The target is a bifunctional 4-hydroxy-2-oxoglutarate aldolase/2-dehydro-3-deoxy-phosphogluconate aldolase from Anoxybacillus: MDLFEFIRSITIVPVIRGATVDNIIPIGLALQQGGIPIMEITMETREALYALEKAVLELEGMVVGAGTVIDSETAQRVIEAEAQFVVSPSFSVDVIQIAKKRKIFSVAGGLTPTEIVAAFQCGADMIKVFPASTFGPKYIQQIKEPLPHIPLMG

The starting binder is a nanobody: QVKLEESGGGSVQAGGSLRLSCAASGHTDSYFAMGWFRQVPGKEREGVARIKVSSGSTWYADSVRDRFTISQDNAKNTVYLQMNSLKLEDTAIYYCTLKKKYGKYNVDNENVWGQGTQVTVSS

Predicted structure:
Amino acid sequence: MDLFEFIRSITIVPVIRGATVDNIIPIGLALQQGGIPIMEITMETREALYALEKAVLELEGMVVGAGTVIDSETAQRVIEAEAQFVVSPSFSVDVIQIAKKRKIFSVAGGLTPTEIVAAFQCGADMIKVFPASTFGPKYIQQIKEPLPHIPLMG
Amino acid sequence: QVKLEESGGGSVQAGGSLRLSCAASGHTDSYFAMGWFRQVPGKEREGVARIKVSSGSTWYADSVRDRFTISQDNAKNTVYLQMNSLKLEDTAIYYCTLKKKYGKYNVDNENVWGQGTQVTVSS
């Protein structure tokens, strides 16, 4: 199963803020037992990078990605830690292009059609519409009508 | 399909040393880490040591740090675990593992496991 089909087949991608080397394995195991074999670890702290690496190496059957990847240095570090996907909170050409070059699945943030098209044309595999709650699911459907070929998530 | 062949286990007196080997064979072009777990009957498996193939960077459980050393020979797709100053509590079945590298659109994320090799430490 490819990662794109996998993400579309599950209901949620949990976002883990405040990951530590001590807490990430229990969190991942709990998610797996709950039937959620995926998580996004935000790169808010230096320890989160070590937690990401530990999760990738120790959790069997878990899809582990990095969130809050805002610059090229962070993107390189999380890819070297073997993150399976990277999430930028907004459109970042450098992050998308590094992920594309390194053949890592990338999710870029975008709200407007201009941002969404730009991120997709830059090489992002999926665009996370943010903030989705402000406009609801009808907004996403309205964007999809003229842009049916661009993968979106809420 | 990747196969793991472990060797070097056996019996040793406390304070002694053993060296475990694990050779990977088959389609070995998609992995990024190898390492060792151990299991005492009736207890959960625990990680012992890991080495990242590309960088050589290592990790050790606290219980074995400074006594065990993991190393690699990438030309032979082999990792070694040098176990020094062995203690009674190191008695376990030691399993070699190999962590596959995910492709961009591939979620094949299961470890490959060896058959295990017994290490017995006696007084």
């Amino acid at each position: 199963m490819d990662l794109f089909e996998f993400i579309r087949s599950i209901t949620i991608v949990p976002v883990i803020r405040g990951a530590t080397v001590d807490n990430i394995i229990p969190i991942g195991l709990a998610l797996q037992q709950g039937g959620i074999p995926i998580m996004e670890i935000t790169m808010e702290t230096r320890e989160a990078l070590y937690a990401l690496e530990k999760a990738v190496l120790e959790l069997e059957g878990m899809v582990v990605g990095a969130g809050t990847v805002i610059d090229s240095e962070t993107a390189q570090r999380v890819i070297e830690a073997e993150a399976q996907f990277v999430v930028s909170p907004s459109f970042s050409v450098d992050v998308i292009q590094i992920a594309k070059k390194r053949k890592i699945f990338s999710v870029a943030g975008g709200l407007t059609p201009t941002e969404i098209v730009a991120a997709f044309q830059c090489g992002a595999d999926m665009i996370k519409v943010f903030p989705a709650s402000t406009f609801g699911p009808k907004y996403i459907q309205q964007i999809k009508e003229p842009l049916p070929h661009i993968p979106l998530m809420g | 399909q990747v196969k793991l062949e472990e060797s070097g286990g056996g019996s040793v007196q406390a304070g002694g040393s053993l060296r475990l080997s694990c050779a990977a064979s088959g389609h070995t072009d998609s992995y990024f880490a190898m390492g060792w777990f151990r299991q005492v009957p009736g207890k959960e498996r625990e990680g012992v040591a890991r080495i990242k193939v590309s960088s050589g960077s290592t990790w050790y459980a606290d219980s074995v740090r400074d006594r065990f050393t993991i190393s690699q020979d990438n030309a032979k797709n082999t990792v070694y675990l040098q176990m020094n100053s062995l203690k009674l509590e190191d008695t376990a079945i030691y399993y070699c593992t190999l962590k596959k590298k995910y492709g961009k659109y591939n979620v094949d994320n299961e470890n490959v496991w060896g058959q295990g090799t017994q290490v017995t430490v006696s007084s």

The site spans helices and loops. It mixes acidic target residues (Glu53, Glu58, Glu60, Glu82, Asp125) with hydrophobic ones (Met1, Leu3, Phe6, Val56, Leu57, Phe105). Numbering is sequential along each chain, not by an antibody scheme.

Every structure and binding effect here is computed, not measured. Each step alters the current lead, initially the starting nanobody, and its substitutions carry forward only if predicted binding improves.

## Step 1: Position 32

What happens when the binder's Phe32, in CDR1, changes to Tyr?

Prediction: The variant is predicted to bind more weakly. Tyrosine adds a hydroxyl to the ring, but neither design can be placed reliably on the target, so contacts offer no explanation.

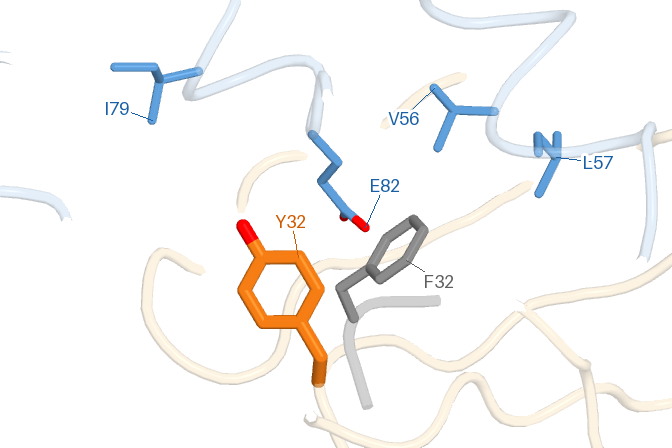
Phe32 to Tyr, with the old side chain gray, the new one orange, and target Val56, Leu57, Ile79 and Glu82 blue. Each close-up shows one of several predicted models, with close polar atoms joined by dashes; the discussion ignores those that don't recur across predictions.

## Step 2: Position 103

How does Gly103 to Thr, in CDR3, affect binding?

Prediction: This design is predicted to bind more tightly and becomes the current lead. It now has a credible pose, with the threonine resting against target Lys103. Replacing flexible glycine may also steady the loop.

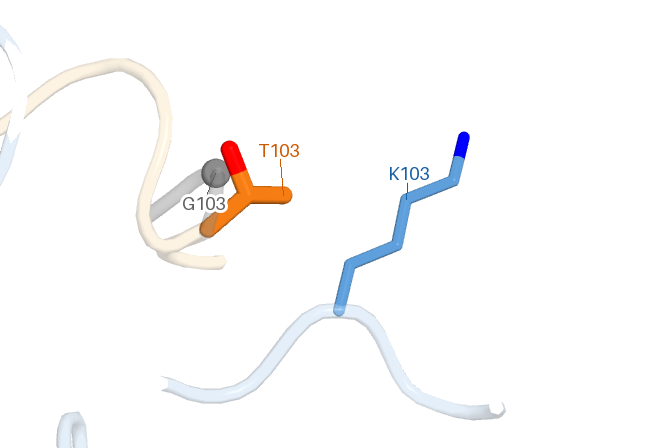
Gly103 to Thr beside target Lys103.

## Step 3: Positions 58 and 101

What follows from Thr58 to Val in CDR2 with Lys101 to Arg in CDR3?

Prediction: Tighter binding is predicted, and both are kept. Neither old residue had a steady partner. Val58 only grazes target Leu57, while Arg101 packs against target Glu82 and forms a salt bridge with it, despite the target's positive Arg102 nearby. Binder Arg50 also trades its salt bridge with target Glu58 for hydrogen bonds to the target backbone. The new bridge is a plausible cause, but neither substitution is tested alone.

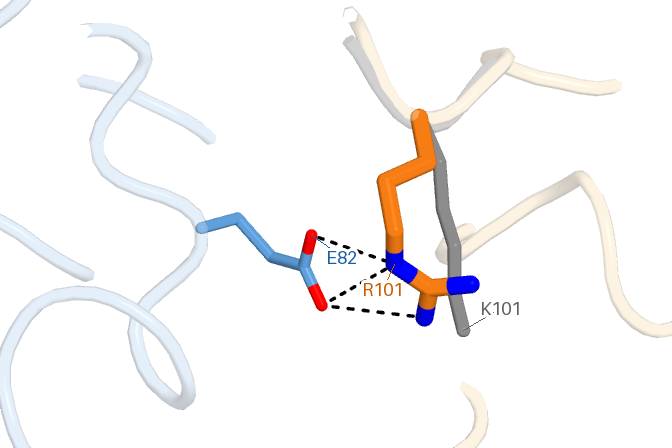
Lys101 to Arg beside target Glu82.

## Step 4: Positions 30 and 99

What about Ser30 to Gly in CDR1 with Lys99 to Arg in CDR3?

Prediction: The nanobody is predicted to bind more tightly, so both carry forward. Position 30 has no lasting contact either way. Arg99 keeps lysine's salt bridge to target Glu60 and adds hydrogen bonds to the backbone of target Val56 and Leu57. Arginine's extra donors may help, though glycine could contribute too.

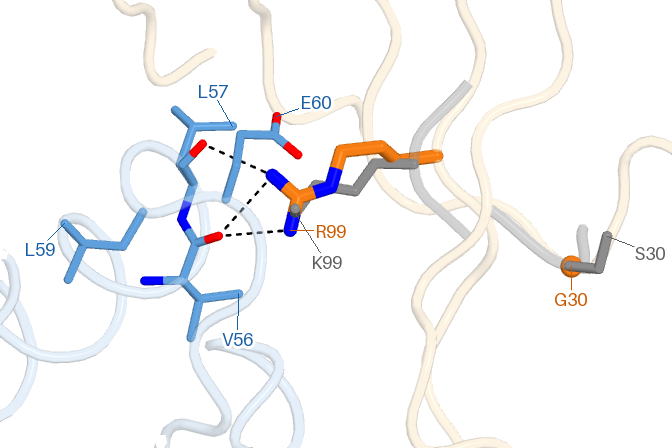
Lys99 to Arg and Ser30 to Gly, with target Val56, Leu57, Leu59 and Glu60.

## Step 5: Position 104

What does Lys104 to Asn do in CDR3?

Prediction: It is predicted to make binding much weaker. The lysine lies against target Lys103, Ile104 and Phe105, pairs with target Asp125, and makes backbone hydrogen bonds with target Leu3 and Lys103. Asparagine retains only the last bond, probably because it lacks both reach and charge.

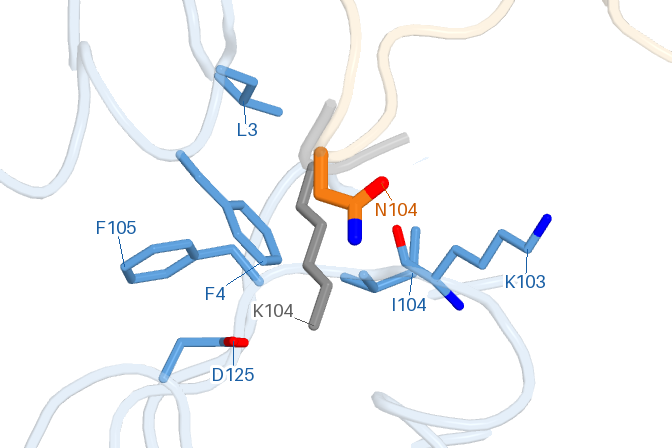
Lys104 to Asn among target Leu3, Lys103, Ile104, Phe105 and Asp125.

## Step 6: Position 33

How does the binder fare with Ala33 to Ser in CDR1?

Prediction: It is predicted to bind far more weakly. Both residues merely brush target Leu57, so the contacts leave this large loss unexplained.

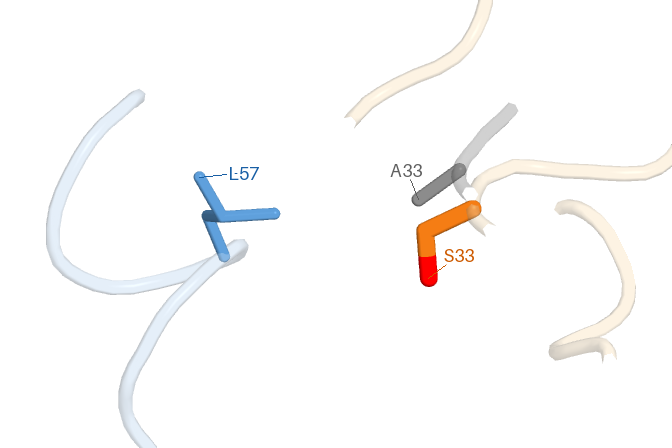
Ala33 to Ser near target Leu57.

## Step 7: Positions 57 and 102

What comes of Ser57 to Arg in CDR2 with Tyr102 to Trp in CDR3?

Prediction: Together they give weaker predicted binding. Arg57 turns a hydrogen bond with target Glu53 into a salt bridge, and Trp102 extends the packing from target Gln84 to Phe6 and Val63. However, binder Arg50 loses its bridge to target Glu60 and its bond to the target's Glu58 backbone, which may outweigh the gains.

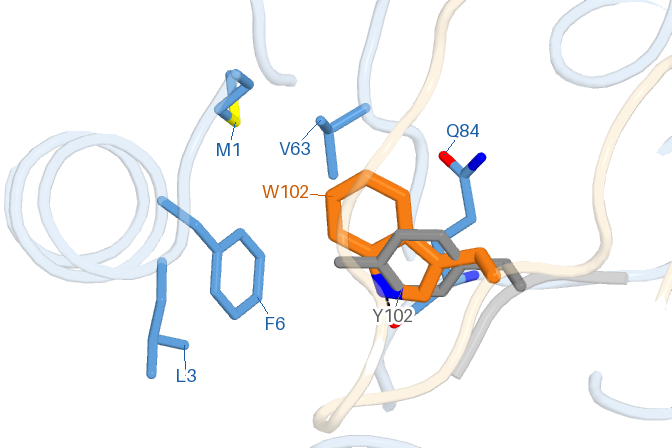
Tyr102 to Trp with target Phe6, Val63 and Gln84.

## Step 8: Position 108

Which way does Asp108 to Gln, in CDR3, move binding?

Prediction: The design is predicted to bind more tightly and takes over as the current lead. Neither residue touches the target steadily. Binder Asn109 gains a hydrogen bond to target Glu60, while binder Arg99 loses its bonds to the target backbone. Removing a negative charge may suit this acidic site, though no direct contact shows it.

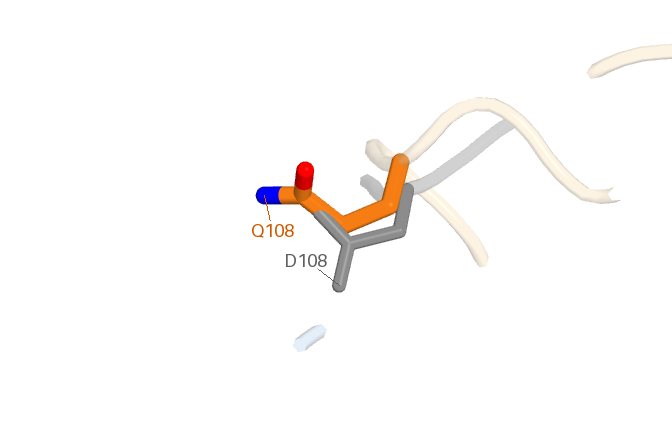
Asp108 to Gln, with no target residue close enough to draw.

## Step 9: Positions 50 and 52

What if CDR2 takes both Arg50 to Tyr and Lys52 to Tyr?

Prediction: Much weaker binding is expected. Arg50 forms a salt bridge with target Glu60, Lys52 forms one with target Glu53, and both hydrogen-bond to the target backbone. The tyrosines lose these links: Tyr50 still leans on target Leu57, and Tyr52 only skims the surface. Binder Ser55 and Ser57 also release target Glu53. Neutral rings seem a poor match for these glutamates.

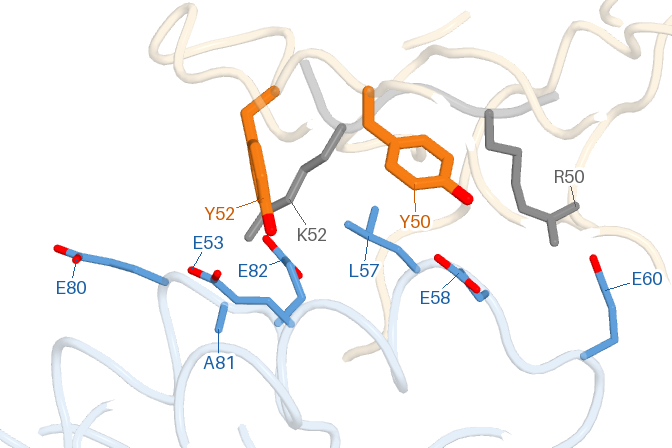
Arg50 to Tyr and Lys52 to Tyr, with target Glu53, Leu57, Glu60 and Glu80.

## Step 10: Positions 105 and 109

How do Tyr105 to Asn and Asn109 to Tyr play out in CDR3?

Prediction: The variant is predicted to bind far more weakly. In the current lead, Tyr105 lightly touches target Met1, Asp2 and Lys103, and Asn109 hydrogen-bonds to target Glu60. No dependable pose remains afterward, and neither substitution can be singled out.

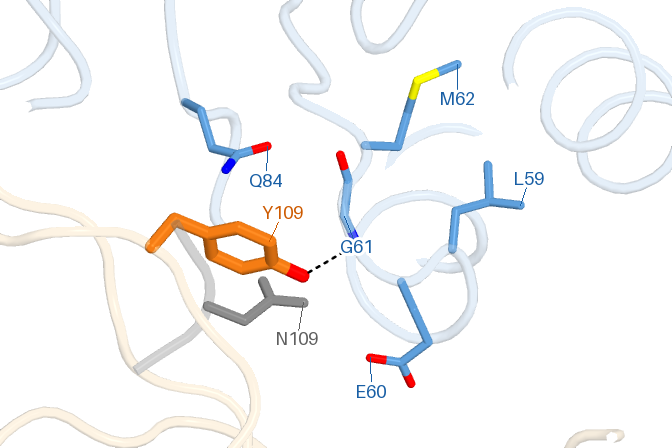
Asn109 to Tyr near target Glu60, Gly61 and Gln84.

## Step 11: Positions 50 and 107

What results from Arg50 to Glu in CDR2 with Val107 to Tyr in CDR3?

Prediction: Computed binding is far weaker, and the pose becomes uncertain. Glutamate may repel target Glu60, arginine's former partner. Tyrosine may be too bulky where valine nestles against target Met1, Leu3 and Phe6. Either or both could be responsible.

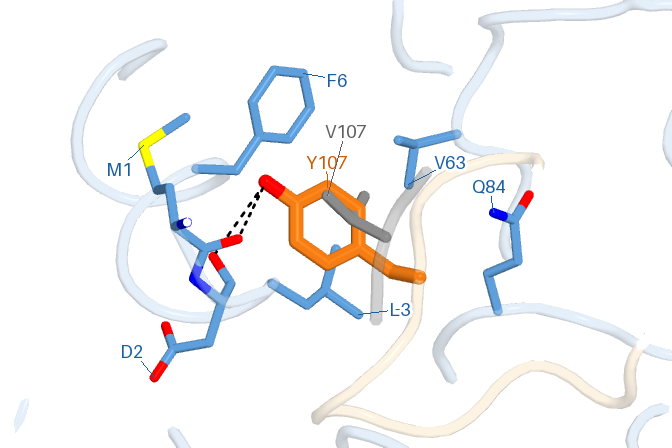
Val107 to Tyr among target Met1, Leu3, Phe6 and Gln84.

## Step 12: Position 104

What is the effect of Lys104 to His in CDR3?

Prediction: The nanobody is predicted to bind much more weakly. Histidine sits against target Phe4, Phe105 and Asp125 but lacks lysine's salt bridge and backbone hydrogen bonds. As with asparagine, a shorter, largely uncharged side chain appears insufficient.

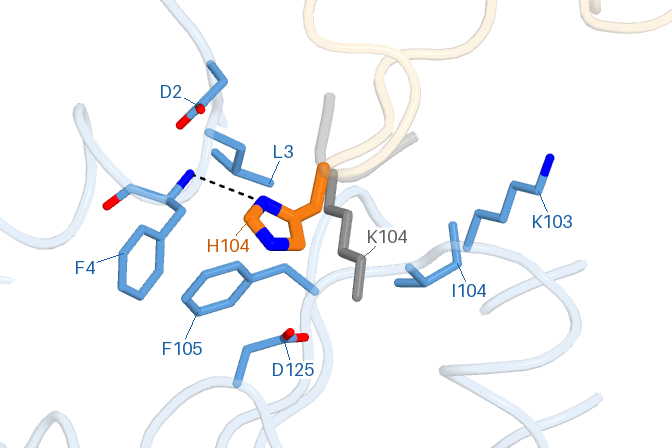
Lys104 to His with target Phe4, Lys103, Phe105 and Asp125.

## Step 13: Position 101

How does Arg101 to Tyr, in CDR3, turn out?

Prediction: With tyrosine, the design is predicted to bind far more weakly. It can no longer be positioned with confidence. Since this substitution comes alone, it suggests that arginine's packing and charge pairing with target Glu82 matter.

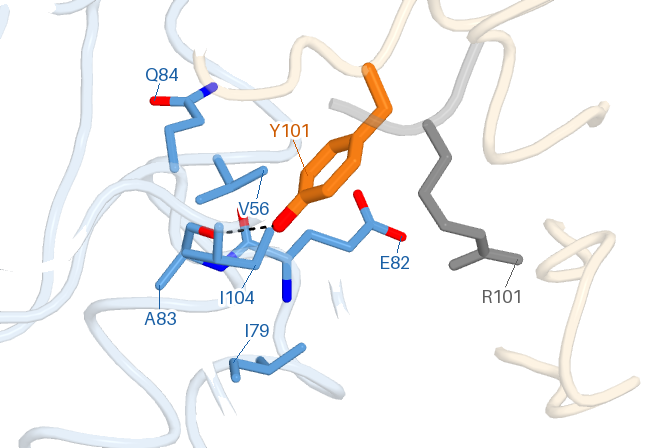
Arg101 to Tyr near target Val56, Glu82 and Gln84.

## Step 14: Position 57

What does Ser57 to Val do in CDR2?

Prediction: Predicted binding is about the same, so serine stays. A hydrogen bond to target Glu53 gives way to hydrophobic contact with target Leu57, apparently an even trade.

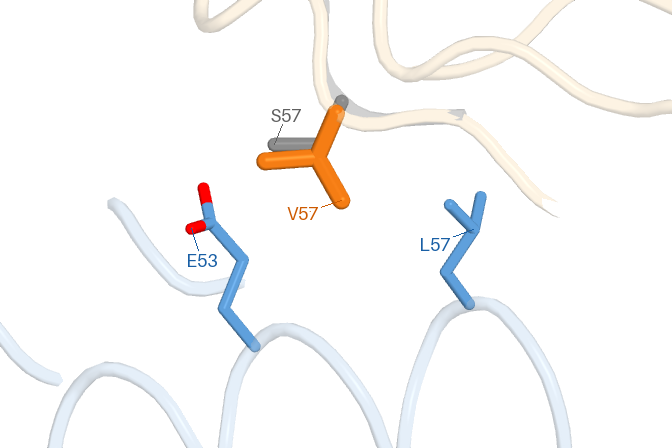
Ser57 to Val beside target Glu53 and Leu57.

## Step 15: Positions 32 and 101

What if Phe32 to Val in CDR1 accompanies Arg101 to Lys in CDR3?

Prediction: This variant is predicted to bind much more weakly. Phenylalanine covers target Val56 and Glu82, whereas valine reaches only Glu82. Lysine loses the salt bridge to that glutamate and lies near the target's like-charged Arg102. Both losses may count.

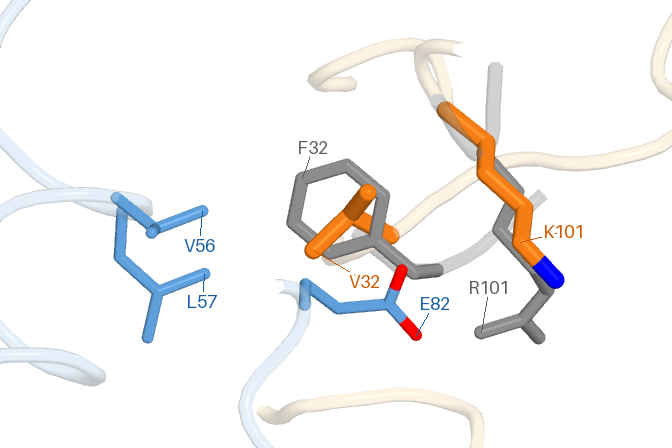
Phe32 to Val and Arg101 to Lys, with target Val56, Leu57 and Glu82.

## Step 16: Positions 101 and 103

How does Arg101 to Lys combine with Thr103 to Ser in CDR3?

Prediction: Far weaker binding is predicted. Lysine hardly reaches target Glu82 and forms no salt bridge, while serine, lacking threonine's methyl group, only grazes target Lys103. Positive charge alone seems inadequate at binder position 101, although lysine is never tested separately.

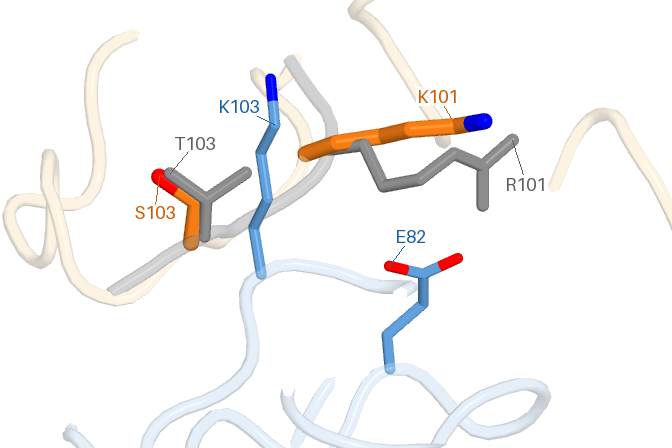
Arg101 to Lys and Thr103 to Ser, with target Glu82 and Lys103.

## Step 17: Positions 50 and 99

What follows from Arg50 to Lys in CDR2 with Arg99 to Tyr in CDR3?

Prediction: Modelled binding is essentially unchanged, and the current lead stands. Lys50 preserves the salt bridge to target Glu60 and the bond to the target's Leu57 backbone. Tyr99 replaces its position's bridge to the same glutamate with a hydrogen bond and packing, which may compensate.

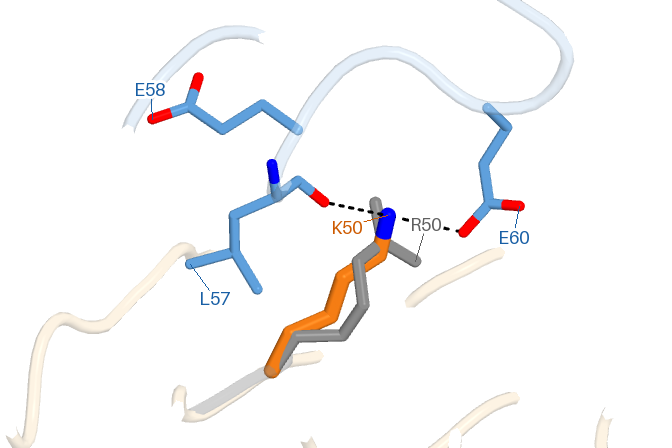
Arg50 to Lys beside target Leu57, Glu58 and Glu60.

## What the predictions favor

The best design overall is: QVKLEESGGGSVQAGGSLRLSCAASGHTDGYFAMGWFRQVPGKEREGVARIKVSSGSVWYADSVRDRFTISQDNAKNTVYLQMNSLKLEDTAIYYCTLRKRYTKYNVQNENVWGQGTQVTVSS

It carries Ser30 to Gly, Thr58 to Val, Lys99 to Arg, Lys101 to Arg, Gly103 to Thr and Asp108 to Gln. It is predicted to bind far more tightly than the starting nanobody, with a confidently modelled interface.

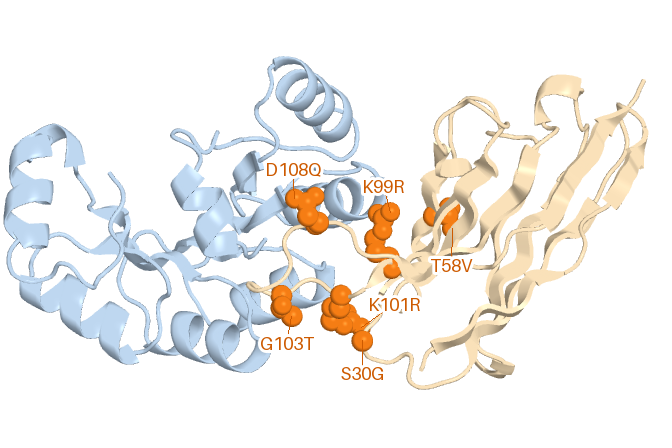
The final complex, with the target pale blue, the binder pale orange and side chains that differ from the start as orange spheres.

The predictions favor long, positive side chains that reach the target's acids. The clearest cases are binder Lys104 with target Asp125 and binder Arg101 with target Glu82. Paired substitutions also point to Arg or Lys at binder position 50, facing target Glu60, and Lys at 52, facing target Glu53. Hydrogen-bond donors at binder positions 99 and 109 further engage target Glu60.

Close packing complements the charges: binder Thr103 against target Lys103, binder Phe32 against target Val56 and Glu82, and compact binder Val107 against the target's hydrophobic N-terminal residues. Binder position 57 accepts Ser or Val, and 108 does better with neutral Gln than with Asp.

The predictions disfavor shortening or neutralizing the key positive residues, adding a hydroxyl at binder position 32 or 33, and, more tentatively, gaining contacts at the cost of an existing salt bridge.